The target was a DUF3455 domain-containing protein from Granulicella.

Target sequence: MRISTYTALGLFVAMSTVVPAQSVEAPAGQHLVLTAEGRGVQIYRCDVKADVAAWTFVAPEAGLYVQEEKIGTHGAGPVWMHHDGSTVHGKLVQSLTAPVAGAIPWLLLKASETTGKGAFTPVAYIRRTDTKGGQADPAACDKEHAGTVSRVPYTATYSFYSATAK

Starting minibinder sequence: QEDPDKIIEELIQQIRELFEKLGMDEYLLVGYENHIRVAKKKSPELAIKIARFYISKLREKLKQ

Here is the predicted structure of the unmutated complex.
């Protein structure tokens, strides 16, 4: 007579049953190929009509740094330009409110176009995370400041992804 | 009498629809929405005023 003992090994795969309402993560299958710090400004114009005033976002203007080396620039488009001559243009996929007060949102962008040959040529997605600053103060735009251009300092992490490893 | 948060979200939705009709880049829309949300932290009334200002400006642009 044998006694059968069975041990139920309840291995729970830690599956998140909660889907985050919004996410700026790169899609599955994307590989990180470059991380740079953006250092620069968000540019706004104070627009006024009928005693109501609001900042209108115009463009970013920033340097891109790997540690302390400037490797490129970031501007209207939005576009990221590498010093090696390659560029990538982004189109918004998702935004997320930044955890730091007064900071511009975190973003996921899909590459809409790349040009040149270099580091940005294979890029398919760009993330902007860890943002600080860059949001214009509503109180600084009123009817007495119509047409004022404000250049609001910001920093962010820009992470560049490719469907192909390296 | 309506909930200010509901009003603000409806106005933001109208701004999104205007961006779509105008063919404007959604990257710029993030700036409009974020400014409204920052203003809402000061007061919901300010956020509503700013959102209605944006709608007025976008509707004028649509007529051009």
């Amino acid at each position: 007579m044998r006694i059968s003992t069975y041990t139920a090994l309840g291995l729970f795969v830690a599956m998140s049953t909660v889907v985050p309402a919004q996410s700026v993560e790169a899609p599955a299958g994307q590989h990180l190929v470059l991380t740079a710090e953006g250092r620069g400004v968000q540019i706004y114009r104070c627009d006024v009509k009928a005693d109501v005033a609001a900042w209108t976002f115009v463009a970013p203007e920033a340097g891109l740094y790997v540690q302390e080396e400037k490797i490129g620039t970031h501007g209207a488009g939005p576009v990221w330009m590498h010093h090696d001559g390659s560029t990538v243009h982004g189109k918004l996929v998702q935004s997320l409110t930044a955890p730091v007060a007064g900071a511009i949102p975190w973003l996921l962008l899909k590459a809409s176009e790349t040009t040149g040959k270099g580091a940005f040529t294979p890029v398919a997605y760009i993330r902007r995370t860890d943002t600080k600053g860059g949001q214009a103060d509503p109180a600084a735009c009123d009817k007495e400041h119509a047409g004022t251009v404000s250049r609001v300092p910001y920093t962010a992490t820009y992470s560049f992804y490719s469907a192909t490893a390296k | 009498q309506e909930d200010p948060d509901k009003i603000i979200e409806e106005l933001i939705q109208q701004i999104r629809e205007l961006f779509e009709k105008l063919g404007m880049d959604e990257y710029l829309l993030v700036g409009y929405e974020n400014h409204i949300r920052v203003a809402k932290k000061k007061s919901p009334e300010l956020a509503i005023k700013i959102a209605r200002f944006y709608i007025s400006k976008l509707r004028e642009k649509l007529k051009q």

All structures and binding outcomes described here were predicted by computation, not measured.

## Variant 1: F53L

Once F53L was made, the binder was predicted to grip the target far more loosely than the working design, initially the starting sequence. Phe53, in binder helix 3, had rested against target Asp47, Val48, Lys49, Val52 and Ala54. The leucine variant could not be placed reliably, so its contacts offered no explanation. The edit was dropped.

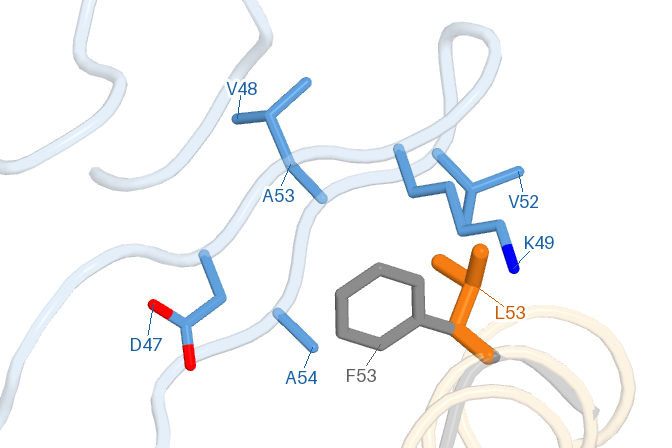
F53L overlaid on the earlier pose, with the old side chain gray, the new one orange, and target residues including Asp47, Lys49 and Val52 blue. Dashes in these pictures mark polar contacts in a single prediction; the text goes by what most predictions agree on, which may be fewer bonds.

## Variant 2: V38A

For the V38A variant, predicted affinity declined sharply. Val38, in binder helix 2, had lain against target Gln135 and Pro138, whereas alanine reached only Gln135. Removing valine's methyl groups probably left the nonpolar proline ring less well covered. Valine was retained.

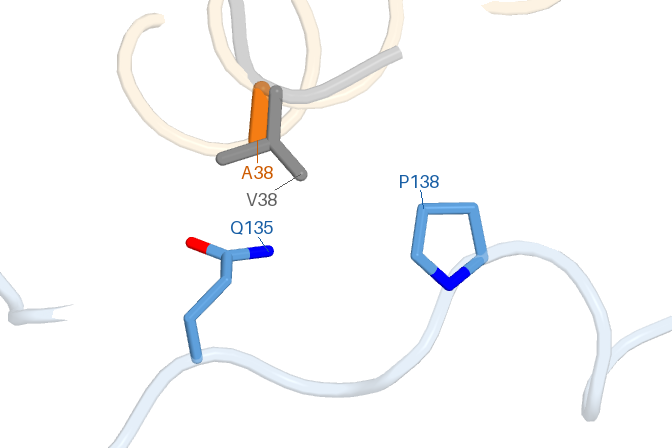
V38A beside target Gln135 and Pro138.

## Variant 3: Y54K

The Y54K variant was predicted to bind far worse and was discarded. Tyr54, in binder helix 3, had contacted target Ala54 and hydrogen-bonded to the backbone of target Trp55. A flexible, charged chain may have been a poor substitute for the ring, but no dependable pose emerged to confirm this.

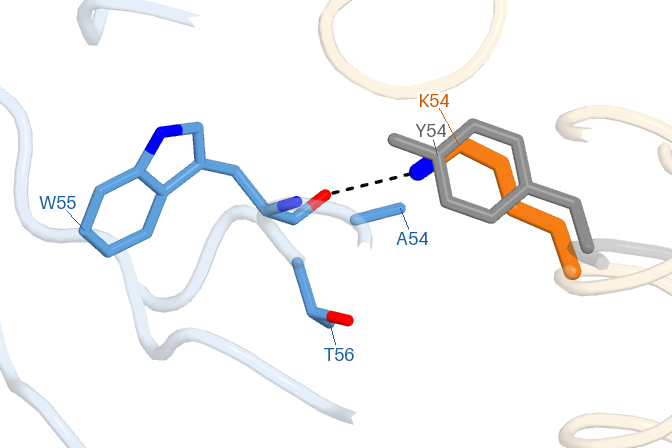
Y54K with target Ala54, Trp55 and Thr56.

## Variant 4: E26I, A39F and K49G

With E26I, A39F and K49G, the modelled grip became much looser. In helix 2, binder Glu26 had leaned on target Leu92 and binder Ala39 had grazed target Pro138; in helix 3, binder Lys49 had just reached target Val52. Crowding by phenylalanine or helix destabilization by glycine was plausible, but the new pose was uncertain and no edit was isolated. None was kept.

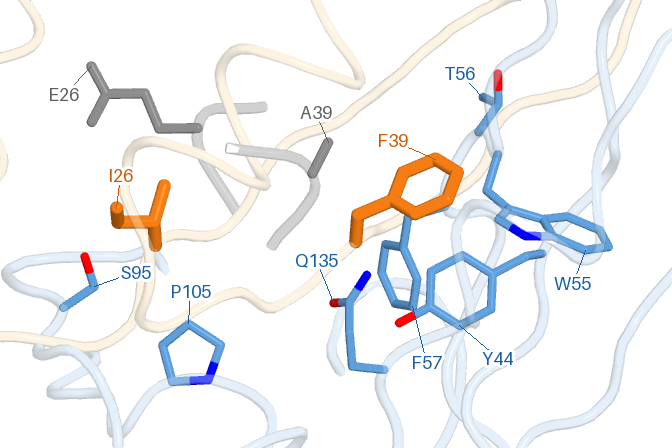
E26I and A39F overlaid on the earlier pose, with target residues including Trp55, Pro105 and Gln135.

## Variant 5: K42Y, I50S and K57M

For the variant combining K42Y, I50S and K57M, predicted affinity improved. In helix 2, binder Lys42 had rested on target Pro138, while the new tyrosine hydrogen-bonded to target Asp137 and lay against Ala139. A ring tipped with a hydroxyl plausibly suited this pairing of an acid and a small nonpolar residue.

In binder helix 3, Ser50 only brushed target Ala53 and Ala54, where isoleucine had sat firmly against the latter. Binder Met57 met target Lys49, which the original lysine, lacking any steady contact, might have repelled. Elsewhere, binder Arg37 gained contact with target Thr97, and binder His35 lost its hydrogen bonds to target Trp55 and Gln135. No edit could be credited alone, and all three entered the working design.

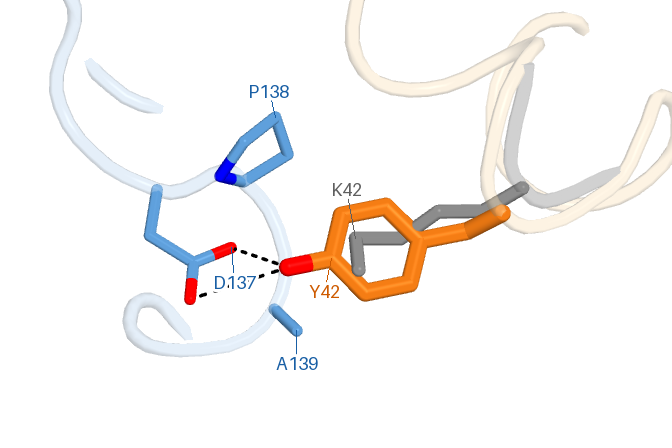
K42Y beside target Asp137, Pro138 and Ala139.

## Variant 6: H35K, V38T and F53V

The variant carrying H35K, V38T and F53V was predicted to bind far worse than the new working design. Binder His35 had contacted target Ala54, Trp55 and Pro138, binder Val38 had shared that proline, and binder Phe53 had covered the target strands around Val48 and Val52. The edits added charge, added polarity and removed bulk, respectively. With no trustworthy pose, the cause remained unresolved, and all were rejected.

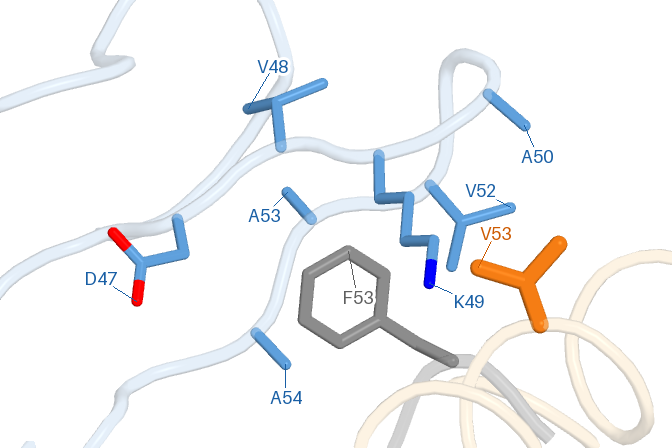
F53V with target residues including Asp47, Val48, Lys49 and Val52.

## Variant 7: Y32Q

Once Y32Q was made, the binder was expected to hold the target more loosely. Tyr32, in binder helix 2, had pressed against target Thr56, but glutamine only skimmed target Trp55, Thr56 and Phe57. The broad ring probably covered this strand better than a flexible amide could, and tyrosine stayed.

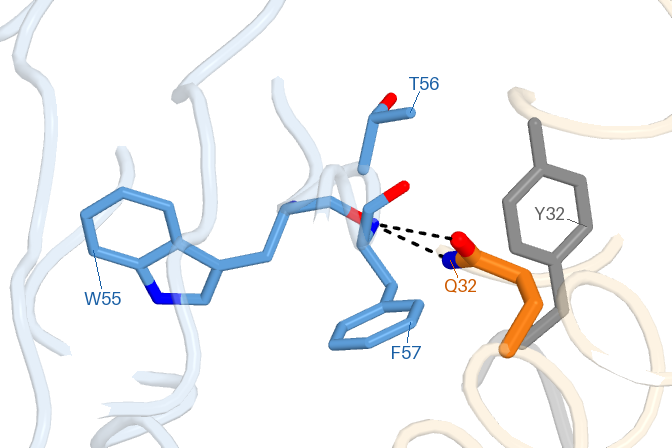
Y32Q alongside target Trp55, Thr56 and Phe57.

## Variant 8: Y54K

For Y54K in the updated working design, computed affinity fell steeply. Binder Lys54 preserved the hydrogen bond to the target's Trp55 backbone and added one to Thr56, yet lost tyrosine's packing against target Ala54 and Trp55. Hydrogen bonding apparently could not make up for lost nonpolar contact or the cost of partly burying a charge. The edit was not kept.

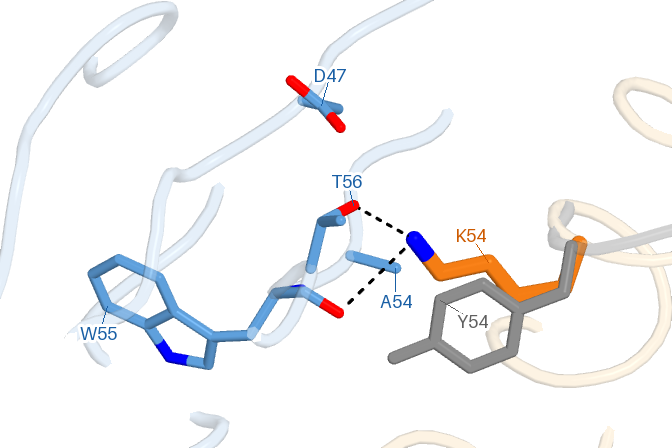
Y54K with target Asp47, Ala54, Trp55 and Thr56.

## Variant 9: L28I, Y32Q and V38A

The variant with L28I, Y32Q and V38A, all in binder helix 2, was predicted to bind worse. Binder Ile28 maintained leucine's contact with target Phe57. Binder Gln32 exchanged packing against target Thr56 for hydrogen bonds to the backbone of Trp55 and Phe57, while binder Ala38 lost target Pro138 and scarcely reached Gln135. Since Y32Q and V38A had each been unfavorable alone, either could have contributed. The working design was unchanged.

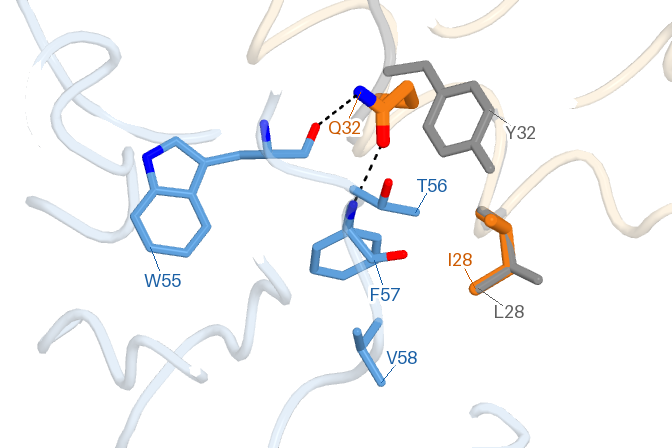
Y32Q and L28I beside target Trp55, Thr56, Phe57 and Val58.

## Variant 10: V38A

With V38A alone, the predicted grip was looser than that of the working design. This time alanine, like valine, touched target Gln135 and Pro138, although presumably with less surface. Contacts also lapsed elsewhere, including binder Arg37 with target Thr97 and binder Phe53 with target Ala53. Valine again remained.

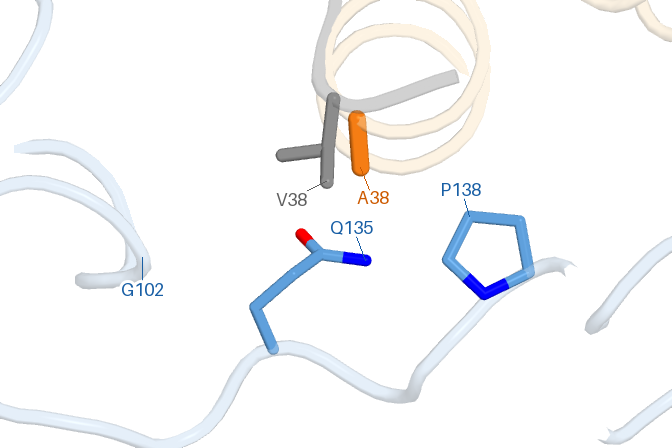
V38A with target Gly102, Gln135 and Pro138.

## Variant 11: V30L

For the V30L variant, modelled affinity dropped greatly. Val30, in binder helix 2, had nestled among target Leu92, Pro105 and Leu107. Leucine still met the target's leucines and reached its Ser95, but lost Pro105. This hydrophobic patch seemed to suit a compact, beta-branched side chain better than a longer one, and the edit was dropped.

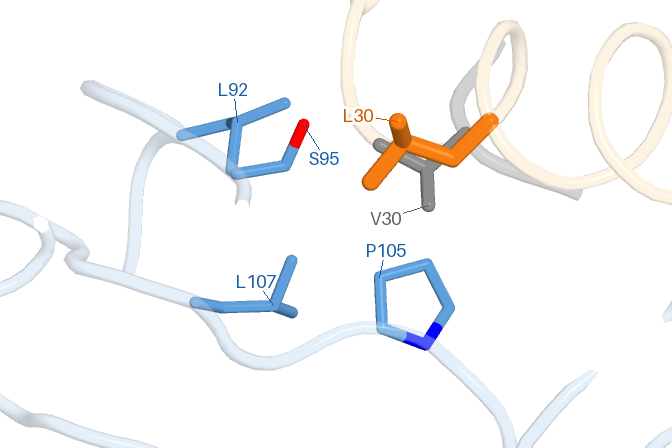
V30L among target Leu92, Ser95, Pro105 and Leu107.

## Variant 12: R37K

The R37K variant was predicted to bind much worse. Arg37, in binder helix 2, had lain against Thr97 in a target loop, which lysine hardly reached. Because the charge was conserved, arginine's length and flat guanidinium group may have mattered, although this small contact change did not fully explain so large a decline. Arginine was retained.

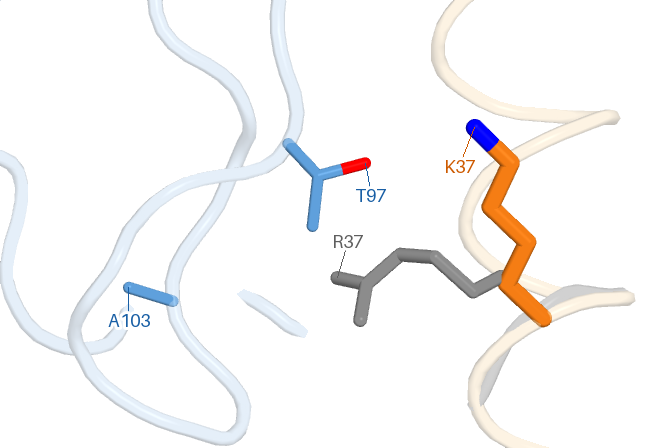
R37K near target Thr97 and Ala103.

## Variant 13: V30M

Once V30M was made, the binder was expected to grip far more loosely. Methionine preserved valine's contacts with target Leu92, Pro105 and Leu107, so these did not explain the result. However, binder His35 lost target Ala54 and binder Arg37 lost target Thr97, suggesting that the longer side chain disturbed the seating of helix 2. Valine stayed.

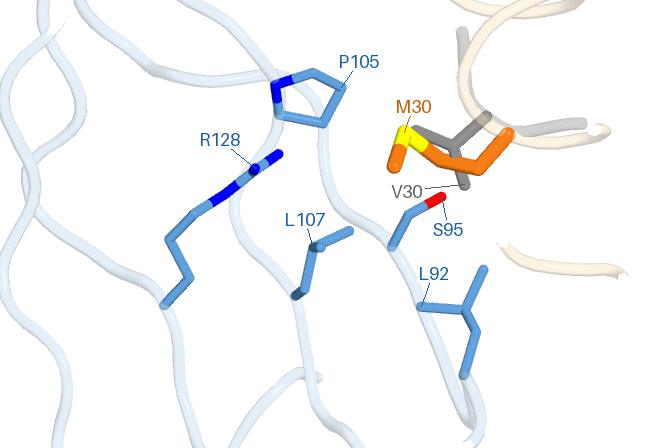
V30M among target Leu92, Ser95, Pro105, Leu107 and Arg128.

## Variant 14: F53L

For F53L in the current working design, predicted affinity improved. Binder Leu53 kept the ring's contacts with target Asp47, Val48, Lys49, Val52, Ala53 and Ala54. Elsewhere, binder Tyr27, Val30 and Tyr42 gained target Pro60, Ser95 and Pro138, respectively, while binder Arg37 lost target Thr97 and binder Ala39 lost target Pro138.

The same edit had been strongly unfavorable in the starting sequence, so its effect depended on one or more of K42Y, I50S and K57M. Perhaps these let the helices settle differently around a smaller side chain. F53L was carried forward.

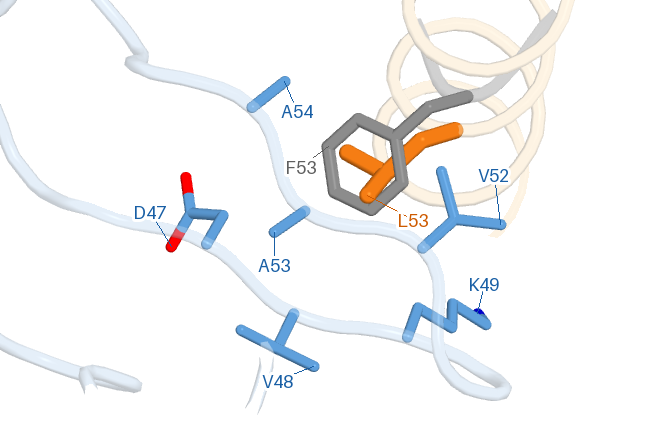
F53L with target Asp47, Val48, Lys49, Val52, Ala53 and Ala54.

## Variant 15: D25S, H35T and Y54I

The variant with D25S, H35T and Y54I was predicted to bind about as well as the working design. Asp25, in a binder loop, had grazed target Gly77 and Pro78, whereas serine made no lasting contact. Binder Thr35 gave up histidine's contacts with target Ala54 and Pro138, but lay against Tyr44 and Trp55 and hydrogen-bonded to the latter's backbone. Binder Ile54 met target Thr56 instead of Ala54 and Trp55, losing tyrosine's hydrogen bond. Gains and losses may have cancelled, and the combination was not adopted.

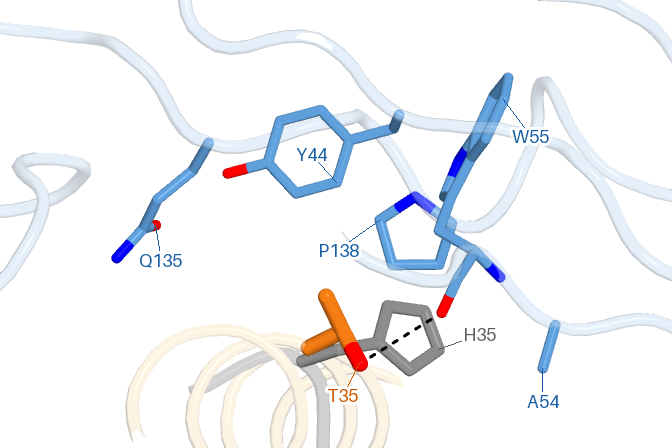
H35T with target Tyr44, Ala54, Trp55, Gln135 and Pro138.

## Variant 16: V38A

When V38A was made in the working design containing Leu53, the computed grip loosened greatly. Valine had contacted target Gln135 and Pro138, but alanine found no steady partner, and binder Val30 also lost target Ser95. Alanine again appeared too small to fill this site and was rejected.

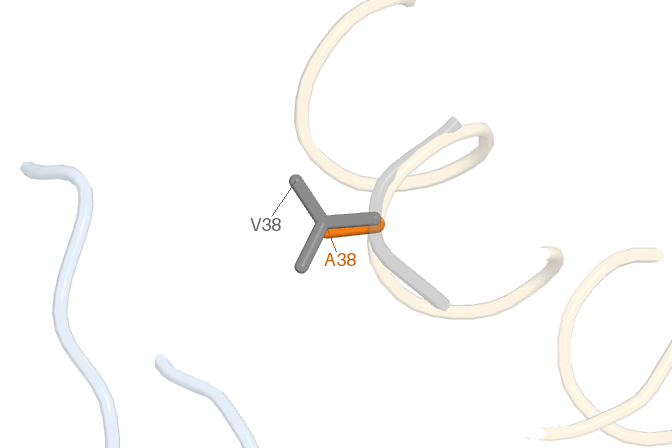
V38A with the earlier binder overlaid on the new pose and no target residue near enough to be drawn.

## Variant 17: H35T

For H35T alone, predicted affinity improved. In binder helix 2, histidine's contacts with target Ala54, Trp55 and Pro138 gave way to a hydrogen bond between threonine and target Gln135. A small hydroxyl-bearing residue may have fitted here more easily than an imidazole ring. The result also suggested that D25S, Y54I or both had offset a benefit in variant 15, although threonine had different partners there. H35T joined the working design.

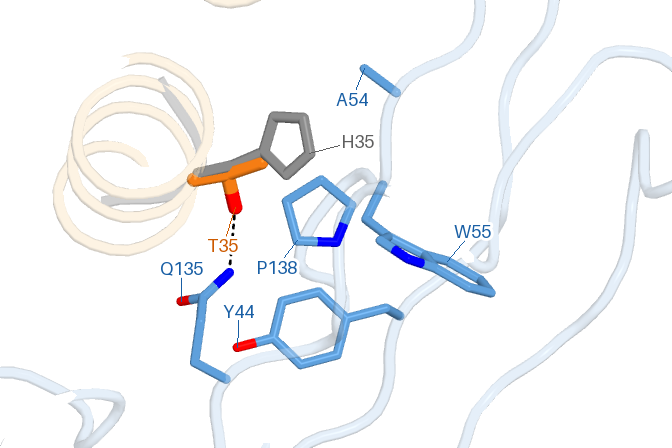
H35T among target Tyr44, Ala54, Trp55, Gln135 and Pro138.

## Variant 18: L46V

The L46V variant was predicted to bind far worse. Leu46, in binder helix 3, had only brushed target Pro138, and valine made no persistent contact. The pose nevertheless shifted: binder Val38 and Tyr42 both lost that proline, and Tyr42 lost its hydrogen bond to target Asp137. Leucine may therefore have braced these neighbors, a role poorly served by the shorter valine with its lower helix propensity. The edit was discarded.

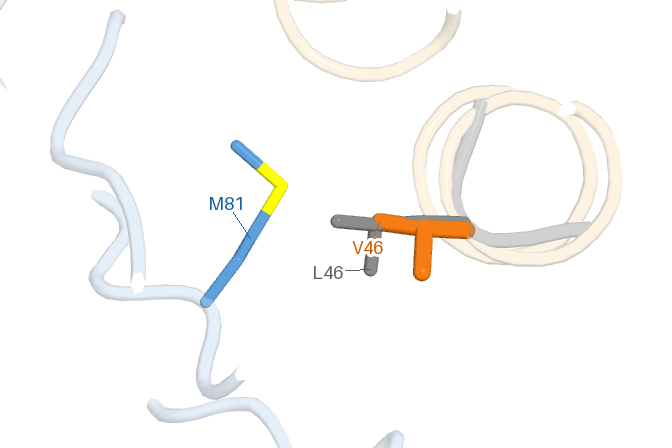
L46V with target Met81, the earlier binder overlaid on the new pose.

## The final design and the target's preferences

The best design overall was variant 17, which carried H35T, K42Y, I50S, F53L and K57M and was predicted to bind far better than the starting sequence.

Final sequence: QEDPDKIIEELIQQIRELFEKLGMDEYLLVGYENTIRVAKKYSPELAIKSARLYISMLREKLKQ

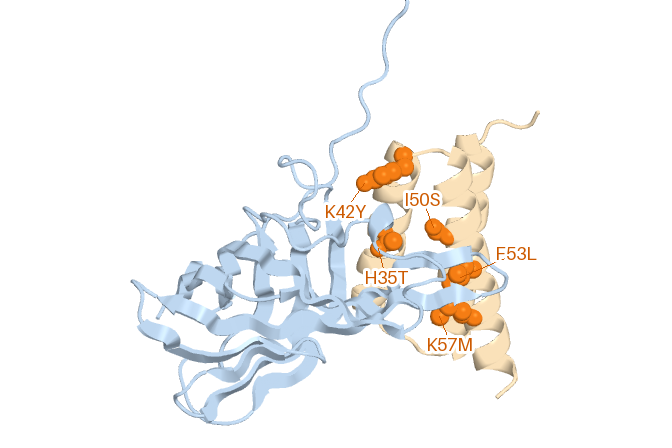
The final complex, with the target pale blue, the binder pale orange and side chains that differ from the start as orange spheres.

Along binder helix 2, the predictions favored closely fitted side chains: Val30 on the hydrophobic patch of target Leu92, Pro105 and Leu107, aromatic Tyr32 against target Thr56, and Val38 against target Gln135 and Pro138. They also favored a small hydrogen-bonding residue, Thr35, beside target Gln135. Binder Tyr42 bonded to target Asp137, although its benefit was never isolated. Binder Tyr27 and Leu28 covered target Phe57, and binder Asn34 bonded to target Gln135, but none was edited alone.

Along binder helix 3, the predictions favored a hydrophobic residue at position 53 against the target strands around Val48 and Val52, with leucine preferred to phenylalanine only after the edits of variant 5. Binder Tyr54 supplied nonpolar surface and a hydrogen bond to the backbone of target Trp55; isoleucine was tolerated there in one combination. Binder Met57 ended against target Asp47, while the unedited binder Ser56 and Glu60 engaged target Lys49 through a hydrogen bond and a salt bridge, respectively.

In the binder, the predictions argued against lengthening Val30, shrinking Val38, replacing Tyr32 with glutamine, or placing lysine at position 37 or 54. They also favored keeping Leu46 despite its slight direct contact. Overall, they favored snug nonpolar packing, with hydrogen bonds supplementing that packing where the target offered a polar partner.